# An antibody Fv against the helical face of a DUF1871 protein

The surface this antibody covers is a mostly helical patch on a DUF1871 domain-containing protein from Bacillales. It mixes phenylalanines and other hydrophobic side chains with acidic and basic ones, and takes in a few loop residues.

Target sequence: MEGSKMLNEKLREVINKWDPLGLGPGAYEVEVVDIIQAVHEIDDLKYLAKRIQFIYEFSFEESIPLPECQKVARRMLLLKETSPYAV

Starting Fv: VH: QVQLVQSGAEVKKPGSSVKVSCKASGYTFKSHNIHWVRQAPGQGLEWMGIISPKSDYAYYNQRFKGRVTITADESTSTAYMELSSLRSEDTAVYYCARQGSGRASLDYWGQGTLVTVSS VL: DIVMTQTPLSLSVTPGQPASISCRSSQSLLHSNGNTYLHWYLQKPGQSPQLLIYKVSNRFSGVPDRFSGSGSGTDFTLKISRVEAEDVGVYYCMQGFSPLYTFGQGTKLEIK

Predicted starting complex, target first:
């Protein structure tokens, strides 16, 4: 529980810093929640990257290039893998 | 003109599967998500899931617990919804619908496909 | 899940009279991008649903001026200024804010 909260806070920071559409802080509050849930549900890098691309496409009707989604997905999977939270 | 044409009515036995097709025309298929919505006789609308042909990603209403599979074939501009382990309560009209402006605004709908599940 | 509650569930209207349908969401449908993802559909007898209004107040192509939508946050209204015989059917509100996308129970409009 507490380890999961710490992981989620780190994931939120990564997503907010990423700012792929240049809209600034607070523009992605719904997307952040969806992405954090996806990180907990998906271990496969390619599938997670596609999910991230879908989330932004759905919300903003713009496609973020898959390689950019893969970069951020890789960072978030690394955070999950090294989390102190027990599986 | 935008059109979504669905496959014909089906009568199925409990425990079997059904696959409904939805052929799109009049727009660039890859540019719009496709939703699936069902309506049991005399009842309201129930959202089943969505596919993005662009990202090749599908997302499902978890109420169906993995019984639904939604796919798309860009070469034929056709989306598919398959429902497995059919029960009598799955008797409904199944609609495909194209996503329009904004999230999940469903601007064009197929004509509906009646699936009847009976012994 | 975001619960969508419509009132009334049934409405009987004399042609030429106004009609008003309310829809309430269990949480705000206002996105941080400034959009509110509340949509209205009409399902005429024996037909597929058709989009009337998207994002609260935008009439879809071909929808007559007598249909208007309003509201914010959690409370929304569809108004028909003068009901015509062709307006008979079931009206649904829908939230497009967050999956799972959900519809109201429907409001059946009849001519009397």
């Amino acid at each position: 529980m507490e380890g999961s909260k710490m992981l989620n806070e780190k994931l939120r920071e990564v997503i907010n810093k990423w700012d792929p559409l240049g809209l600034g802080p607070g523009a992605y509050e719904v997307e952040v929640v969806d992405i954090i849930q996806a990180v907990h549900e998906i271990d496969d890098l390619k599938y997670l990257a596609k999910r991230i691309q879908f989330i932004y496409e759905f919300s903003f009707e713009e496609s973020i290039p898959l390689p950019e989604c893969q970069k951020v997905a890789r960072r978030m999977l690394l955070l999950k893998e090294t989390s102190p939270y027990a599986v | 003109q935008v059109q979504l044409v669905q496959s014909g009515a089906e009568v199925k036995k409990p425990g079997s599967s059904v696959k409904v097709s939805c052929k799109a025309s009049g727009y660039t298929f890859k540019s719009h998500n496709i939703h699936w919505v069902r309506q049991a006789p005399g009842q309201g609308l129930e959202w089943m899931g969505i596919i993005s042909p662009k990202s090749d990603y599908a997302y499902y209403n978890q109420r169906f617990k993995g019984r639904v599979t939604i796919t798309a074939d860009e070469s034929t501009s056709t989306a598919y919804m398959e429902l497995s382990s059919l029960r009598s309560e799955d008797t409904a009209v199944y609609y495909c619908a194209r996503q329009g402006s904004g999230r999940a605004s469903l601007d064009y709908w197929g004509q509906g496909t009646l699936v009847t599940v009976s012994s | 899940d975001i619960v969508m509650t419509q009132t009334p569930l049934s409405l009987s209207v004399t042609p030429g009279q106004p009609a008003s349908i309310s829809c309430r969401s269990s949480q705000s449908l206002l996105h941080s991008n400034g959009n509110t993802y509340l949509h209205w559909y009409l399902q005429k007898p024996g037909q597929s649903p058709q989009l009337l209004i998207y994002k609260v107040s935008n009439r879809f192509s071909g929808v007559p001026d007598r249909f208007s939508g309003s509201g914010s946050g959690t409370d929304f209204t569809l108004k028909i200024s003068r009901v015509e015989a062709e307006d008979v059917g079931v009206y649904y509100c829908m939230q497009g804010f967050s999956p799972l996308y959900t519809f109201g129970q429907g409001t059946k409009l009849e001519i009397k």

Every structure here, and every gain, loss or tie, is a computed estimate rather than a measurement. Numbering runs sequentially along each chain, not by an antibody scheme. Binder residues are marked VH or VL, and unmarked residues belong to the target. Each mutant is made from the best design so far, the incumbent, and compared with it.

## CDR-L1 and the heavy-chain loops

VH S101N + VL H31R scores below the starting design. The substitutions lie in CDR-H3 and CDR-L1, respectively. Neither Fv can be placed reliably on the target, so contacts cannot explain the drop. The start remains the incumbent.

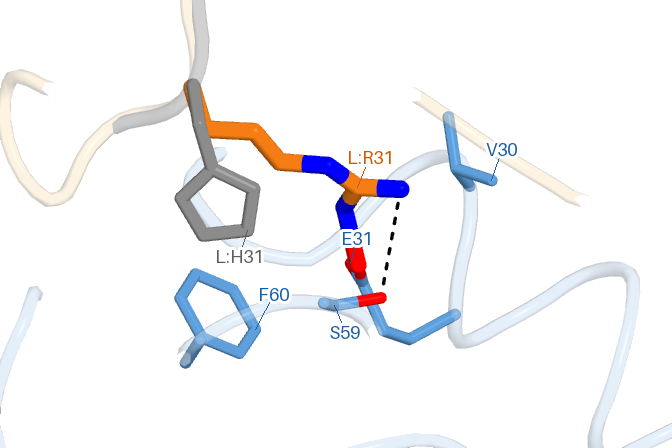
VL H31R near V30, E31, S59 and F60, with the old binder laid onto the new pose; close-ups show old side chains in gray, new ones in orange and target residues in blue. Throughout, dashed lines are the polar contacts of just the one model drawn; the text goes by what most predictions agree on, which may be fewer bonds.

VH S55L, in CDR-H2, gives far higher predicted affinity and becomes the incumbent. The previously uncertain complex now has a well-defined arrangement, with the leucine lying against Q53, F54 and E57. Unlike a small, polar serine, leucine can cover part of a phenyl ring and the carbon stems of its polar neighbours, which probably helps anchor the loop.

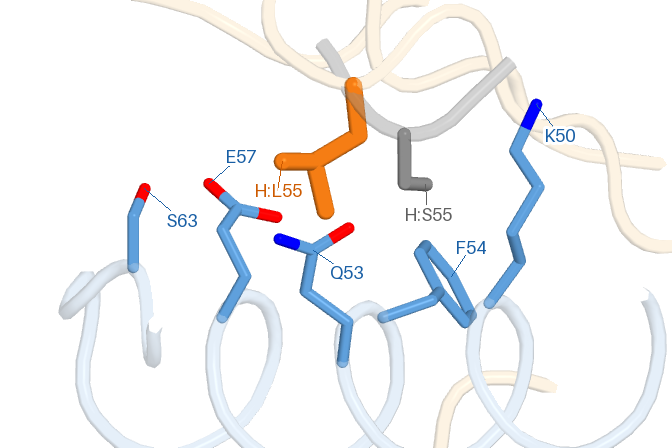
VH S55L beside Q53, F54 and E57.

With VL H31N, predicted affinity is far lower. The histidine rests against V30 and F60 and hydrogen bonds to E31, whereas the asparagine mutant has no dependable placement. Asparagine can also form hydrogen bonds, so the site may need the combination of a flat ring and a polar nitrogen.

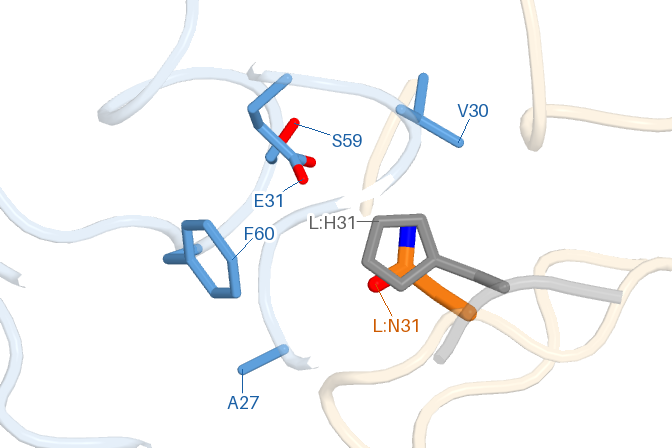
VL H31N with A27, V30, E31 and F60.

## CDR-L3 and CDR-H2 around the target's phenylalanines

VL L100R + Y101H scores above the incumbent, and both CDR-L3 substitutions are carried forward. VL position 100 makes no lasting target contact as either residue, and VL position 101 meets F58 with either ring. Elsewhere, VH Q99 loses its contact with F58. These contacts do not explain the gain, and neither substitution can take the credit alone.

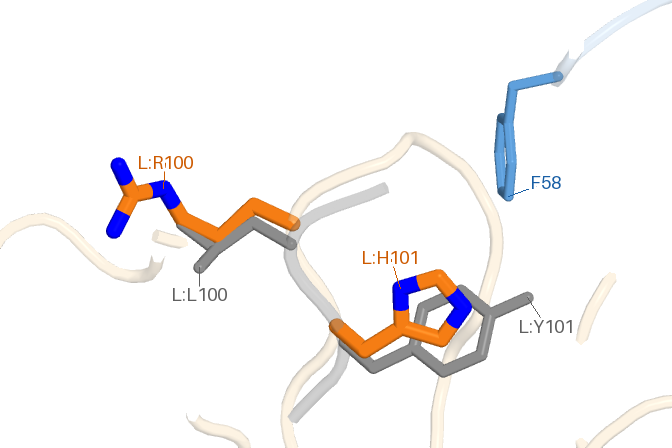
VL L100R + Y101H, shown with F58.

VH Y57W + Y59N falls far below the incumbent. In CDR-H2, VH Y57 lies along K50, R51 and F54 and hydrogen bonds to R51. Tryptophan keeps the packing and reaches Y47, but loses the bond. Meanwhile, asparagine at VH position 59 only grazes R51 and F54, which the tyrosine covers. The missing bond, the missing aromatic surface or both could be responsible.

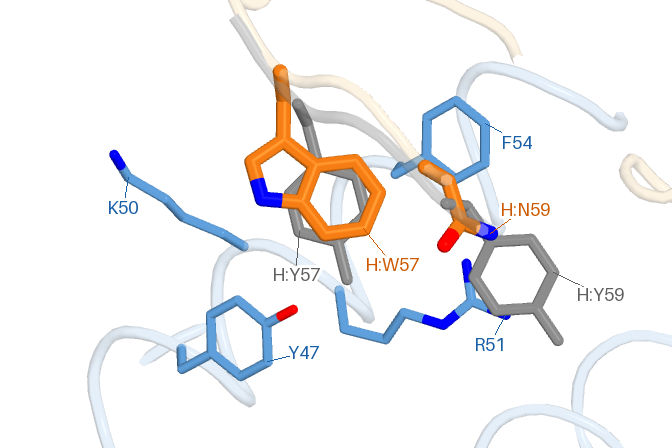
VH Y57W + Y59N against Y47, K50, R51 and F54.

VL S98Y leaves predicted affinity about the same, so the incumbent keeps its serine. That serine only brushes V30, D34 and F58, while tyrosine settles against V30 and D34, and VH Q99 regains F58. More contact need not mean a better design; perhaps the cost of partly burying the charged D34 offsets the added packing.

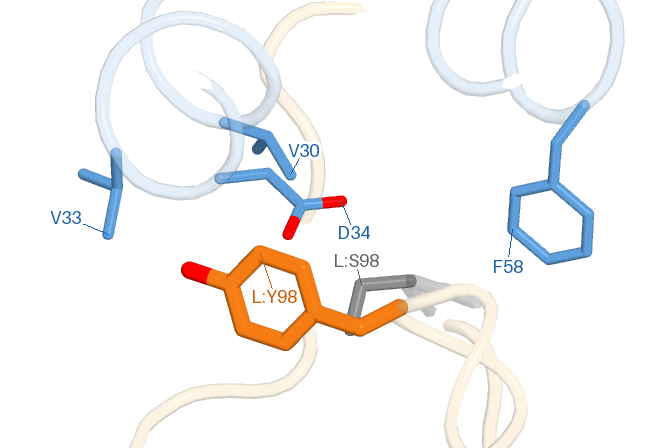
VL S98Y near V30, V33, D34 and F58.

VH D56A also scores level with the incumbent and is not kept. This CDR-H2 aspartate has only glancing contact with K50, and alanine has no persistent partner. Opposite charges can look like an important pair, but this one seems to contribute little.

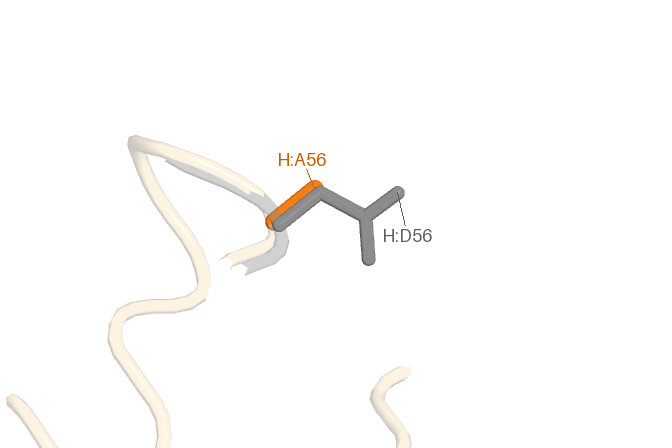
VH D56A, with no target residue close enough to be drawn.

Predicted affinity is far lower for VH I50W. The isoleucine, in CDR-H2, fits against both F54 and F58; with tryptophan, the Fv no longer takes up a reliable position. Both side chains are hydrophobic, so the likely problem is size, with the indole crowding a space that isoleucine already fills.

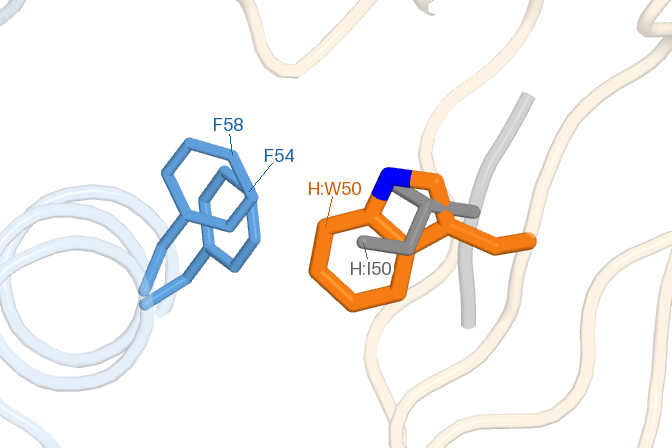
VH I50W facing F54 and F58.

## CDR-H3 at the helix end, with CDR-H2 and CDR-L3

VH R103K + VL H101F scores below the incumbent. The CDR-H3 arginine lies against F58 and S59 and hydrogen bonds to the S59 backbone. Lysine keeps the charge but holds none of these contacts, suggesting that arginine's reach and flat guanidinium group matter. VL F101 meets F58 as the histidine does, while VH Q99 gains F58 and VH S52 loses F54. Either substitution could contribute to the decline.

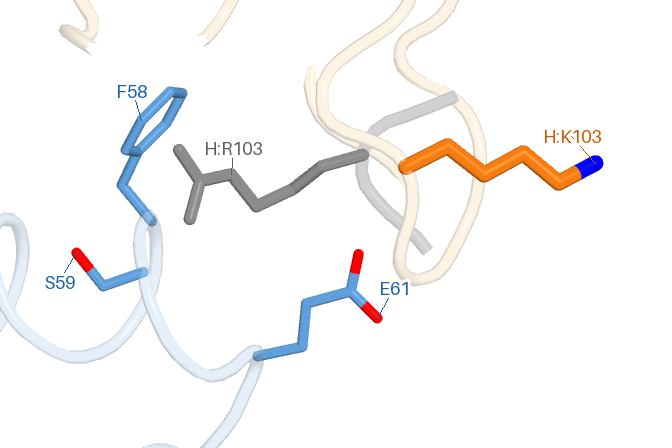
VH R103K beside F58, S59 and E61.

VH R103A alone lowers predicted affinity. Alanine gives up the arginine's packing and its bond to the S59 backbone. VH Q99 and VH A104 come into contact with F58, but apparently do not make up the difference. This mutant isolates the value of the arginine side chain.

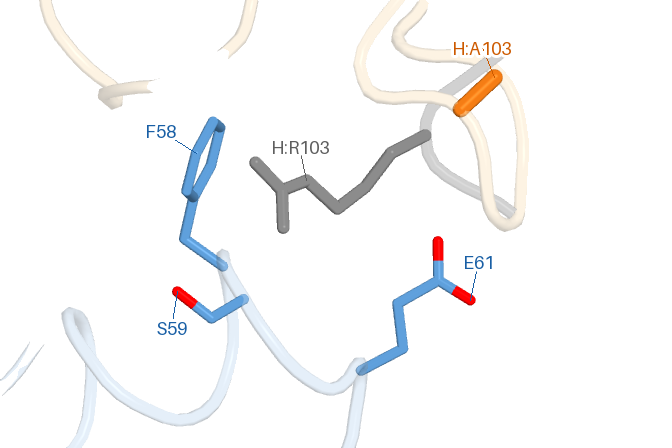
VH R103A with F58, S59 and E61.

The pair VH L55N + R103S also scores below the incumbent. Serine, like alanine, loses the arginine's contacts while VH Q99 and VH A104 pick up F58. VH N55 still touches Q53 and forms hydrogen bonds to S63 and, through its backbone, to K50, but it leaves F54 and E57. Because removing the arginine is costly by itself, the effect of the asparagine remains uncertain.

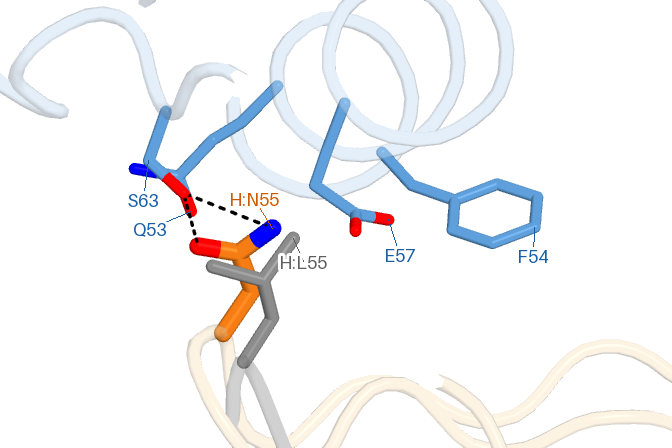
VH L55N among Q53, F54, E57 and S63.

VH L55F has far lower predicted affinity. Phenylalanine retains Q53 and E57 and reaches S63, but loses the leucine's contact with F54. Hydrophobicity alone is evidently not enough: a branched leucine seems to fit against F54 in a way that a larger, rigid ring cannot.

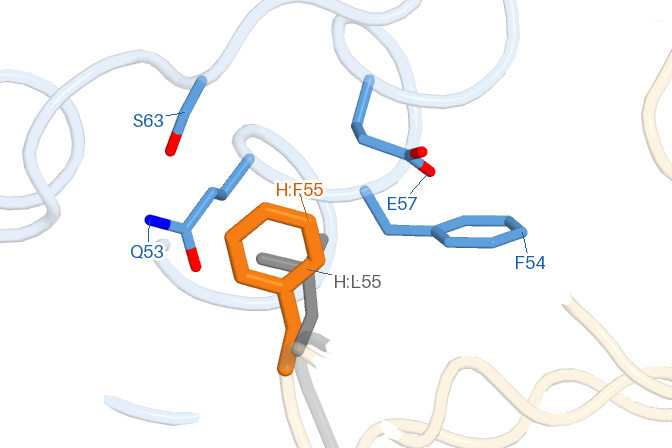
VH L55F next to Q53, F54, E57 and S63.

VH Y57R + VL S98R scores far below the incumbent. At VH position 57, arginine keeps contact with K50 and bonds to Q53, but abandons R51 and F54 and puts a positive charge close to that of K50. VL R98 forms a salt bridge with D34, which the serine hardly reaches. A plausible reading is that repulsion and the lost tyrosine contacts outweigh whatever the bridge offers.

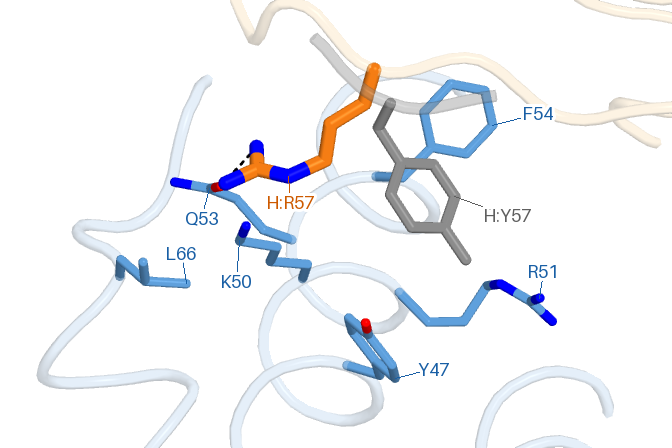
VH Y57R near K50, R51, Q53 and F54.

For VH R103Y + VL S98G, predicted affinity is again far lower. Tyrosine makes no stable contact in place of the arginine's hold on F58 and S59. Glycine loses the serine's faint contacts with V30 and D34 and only skims F58, which VH Q99 now touches. The drop exceeds that of VH R103A, and the contacts do not show why; an awkward ring or a looser CDR-L3 could each play a part.

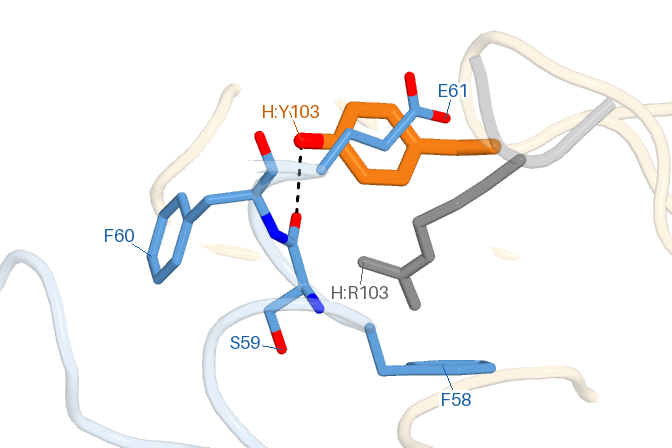
VH R103Y with F58, S59, F60 and E61.

## CDR-L3 opposite V30 and D34

VL F97L + S98T raises predicted affinity and becomes the incumbent. Leucine keeps the phenylalanine's contact with V30, threonine sits against D34 where serine only brushes it, and VH Q99 returns to F58. The pair may seat the loop more snugly, but their effects cannot be separated. The D34 and VH Q99 contacts are unlikely to be the whole explanation, since VL S98Y gains both without benefit.

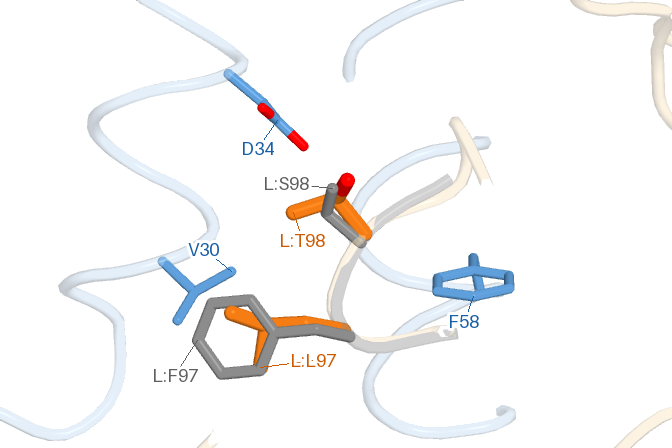
VL F97L + S98T opposite V30, D34 and F58.

VL L97F + P99L scores below the new incumbent and is dropped. The restored phenylalanine still meets V30. Leucine at VL position 99 keeps the proline's contacts with F54 and F58 and adds D34, but VL T98 loses D34 and VH Q99 loses F58. Proline's constrained backbone may help shape the loop, although the reversion at VL position 97 could also account for the loss.

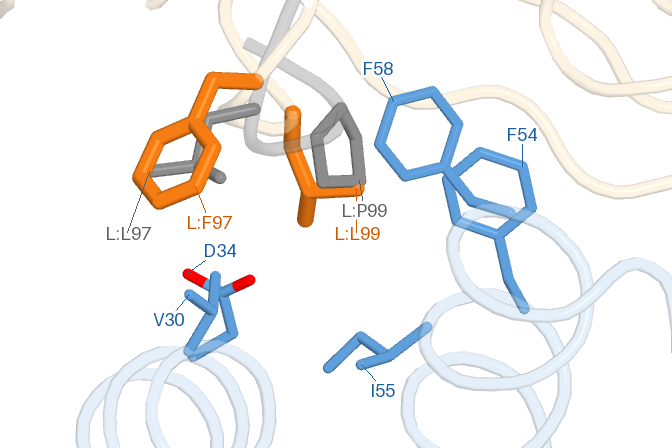
VL L97F + P99L with V30, D34, F54 and F58.

## What this surface wants from a binder

The best design carries VH S55L and VL F97L + S98T + L100R + Y101H. Its predicted affinity is far higher than that of the start, and its interface is modelled with confidence.

Final Fv: VH: QVQLVQSGAEVKKPGSSVKVSCKASGYTFKSHNIHWVRQAPGQGLEWMGIISPKLDYAYYNQRFKGRVTITADESTSTAYMELSSLRSEDTAVYYCARQGSGRASLDYWGQGTLVTVSS VL: DIVMTQTPLSLSVTPGQPASISCRSSQSLLHSNGNTYLHWYLQKPGQSPQLLIYKVSNRFSGVPDRFSGSGSGTDFTLKISRVEAEDVGVYYCMQGLTPRHTFGQGTKLEIK

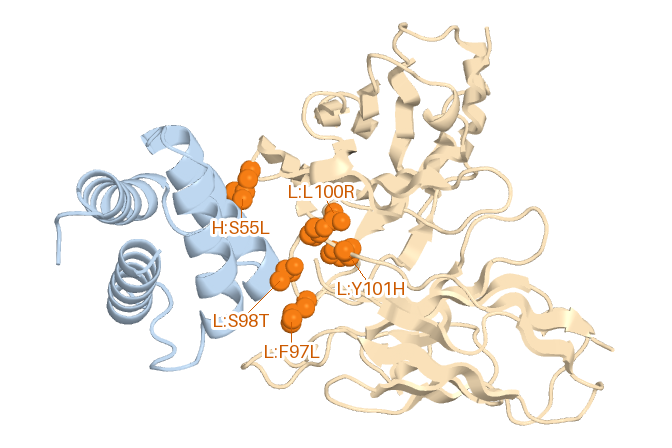
The whole final complex, with the target in pale blue, the binder in pale orange and side chains that differ from the start as orange spheres.

The predictions favor a closely fitted cover over F54 and F58. Branched aliphatic side chains suit VH positions 50 and 55, and leucine at the latter brings the largest gain. VL P99 and VL H101 add to the cover, while VH Y57 and VH Y59, tested only in double mutants, lay aromatic rings across R51 and F54.

Around this centre, the models prefer side chains that both pack and hydrogen bond: VH R103 at the S59 backbone, VL H31 at E31 and VH Y57 at R51. The VH G102 backbone also bonds to E61, and VL S32 to the A27 backbone, though neither is varied. In CDR-L3, VL L97 with VL T98 and VL R100 with VL H101 are favored as pairs.

The predictions argue against large rings at VH positions 50 and 55, against replacing VL H31 or VH R103, and probably against a positive charge beside K50. On this surface, the right shape appears to count for more than added bulk or extra contacts.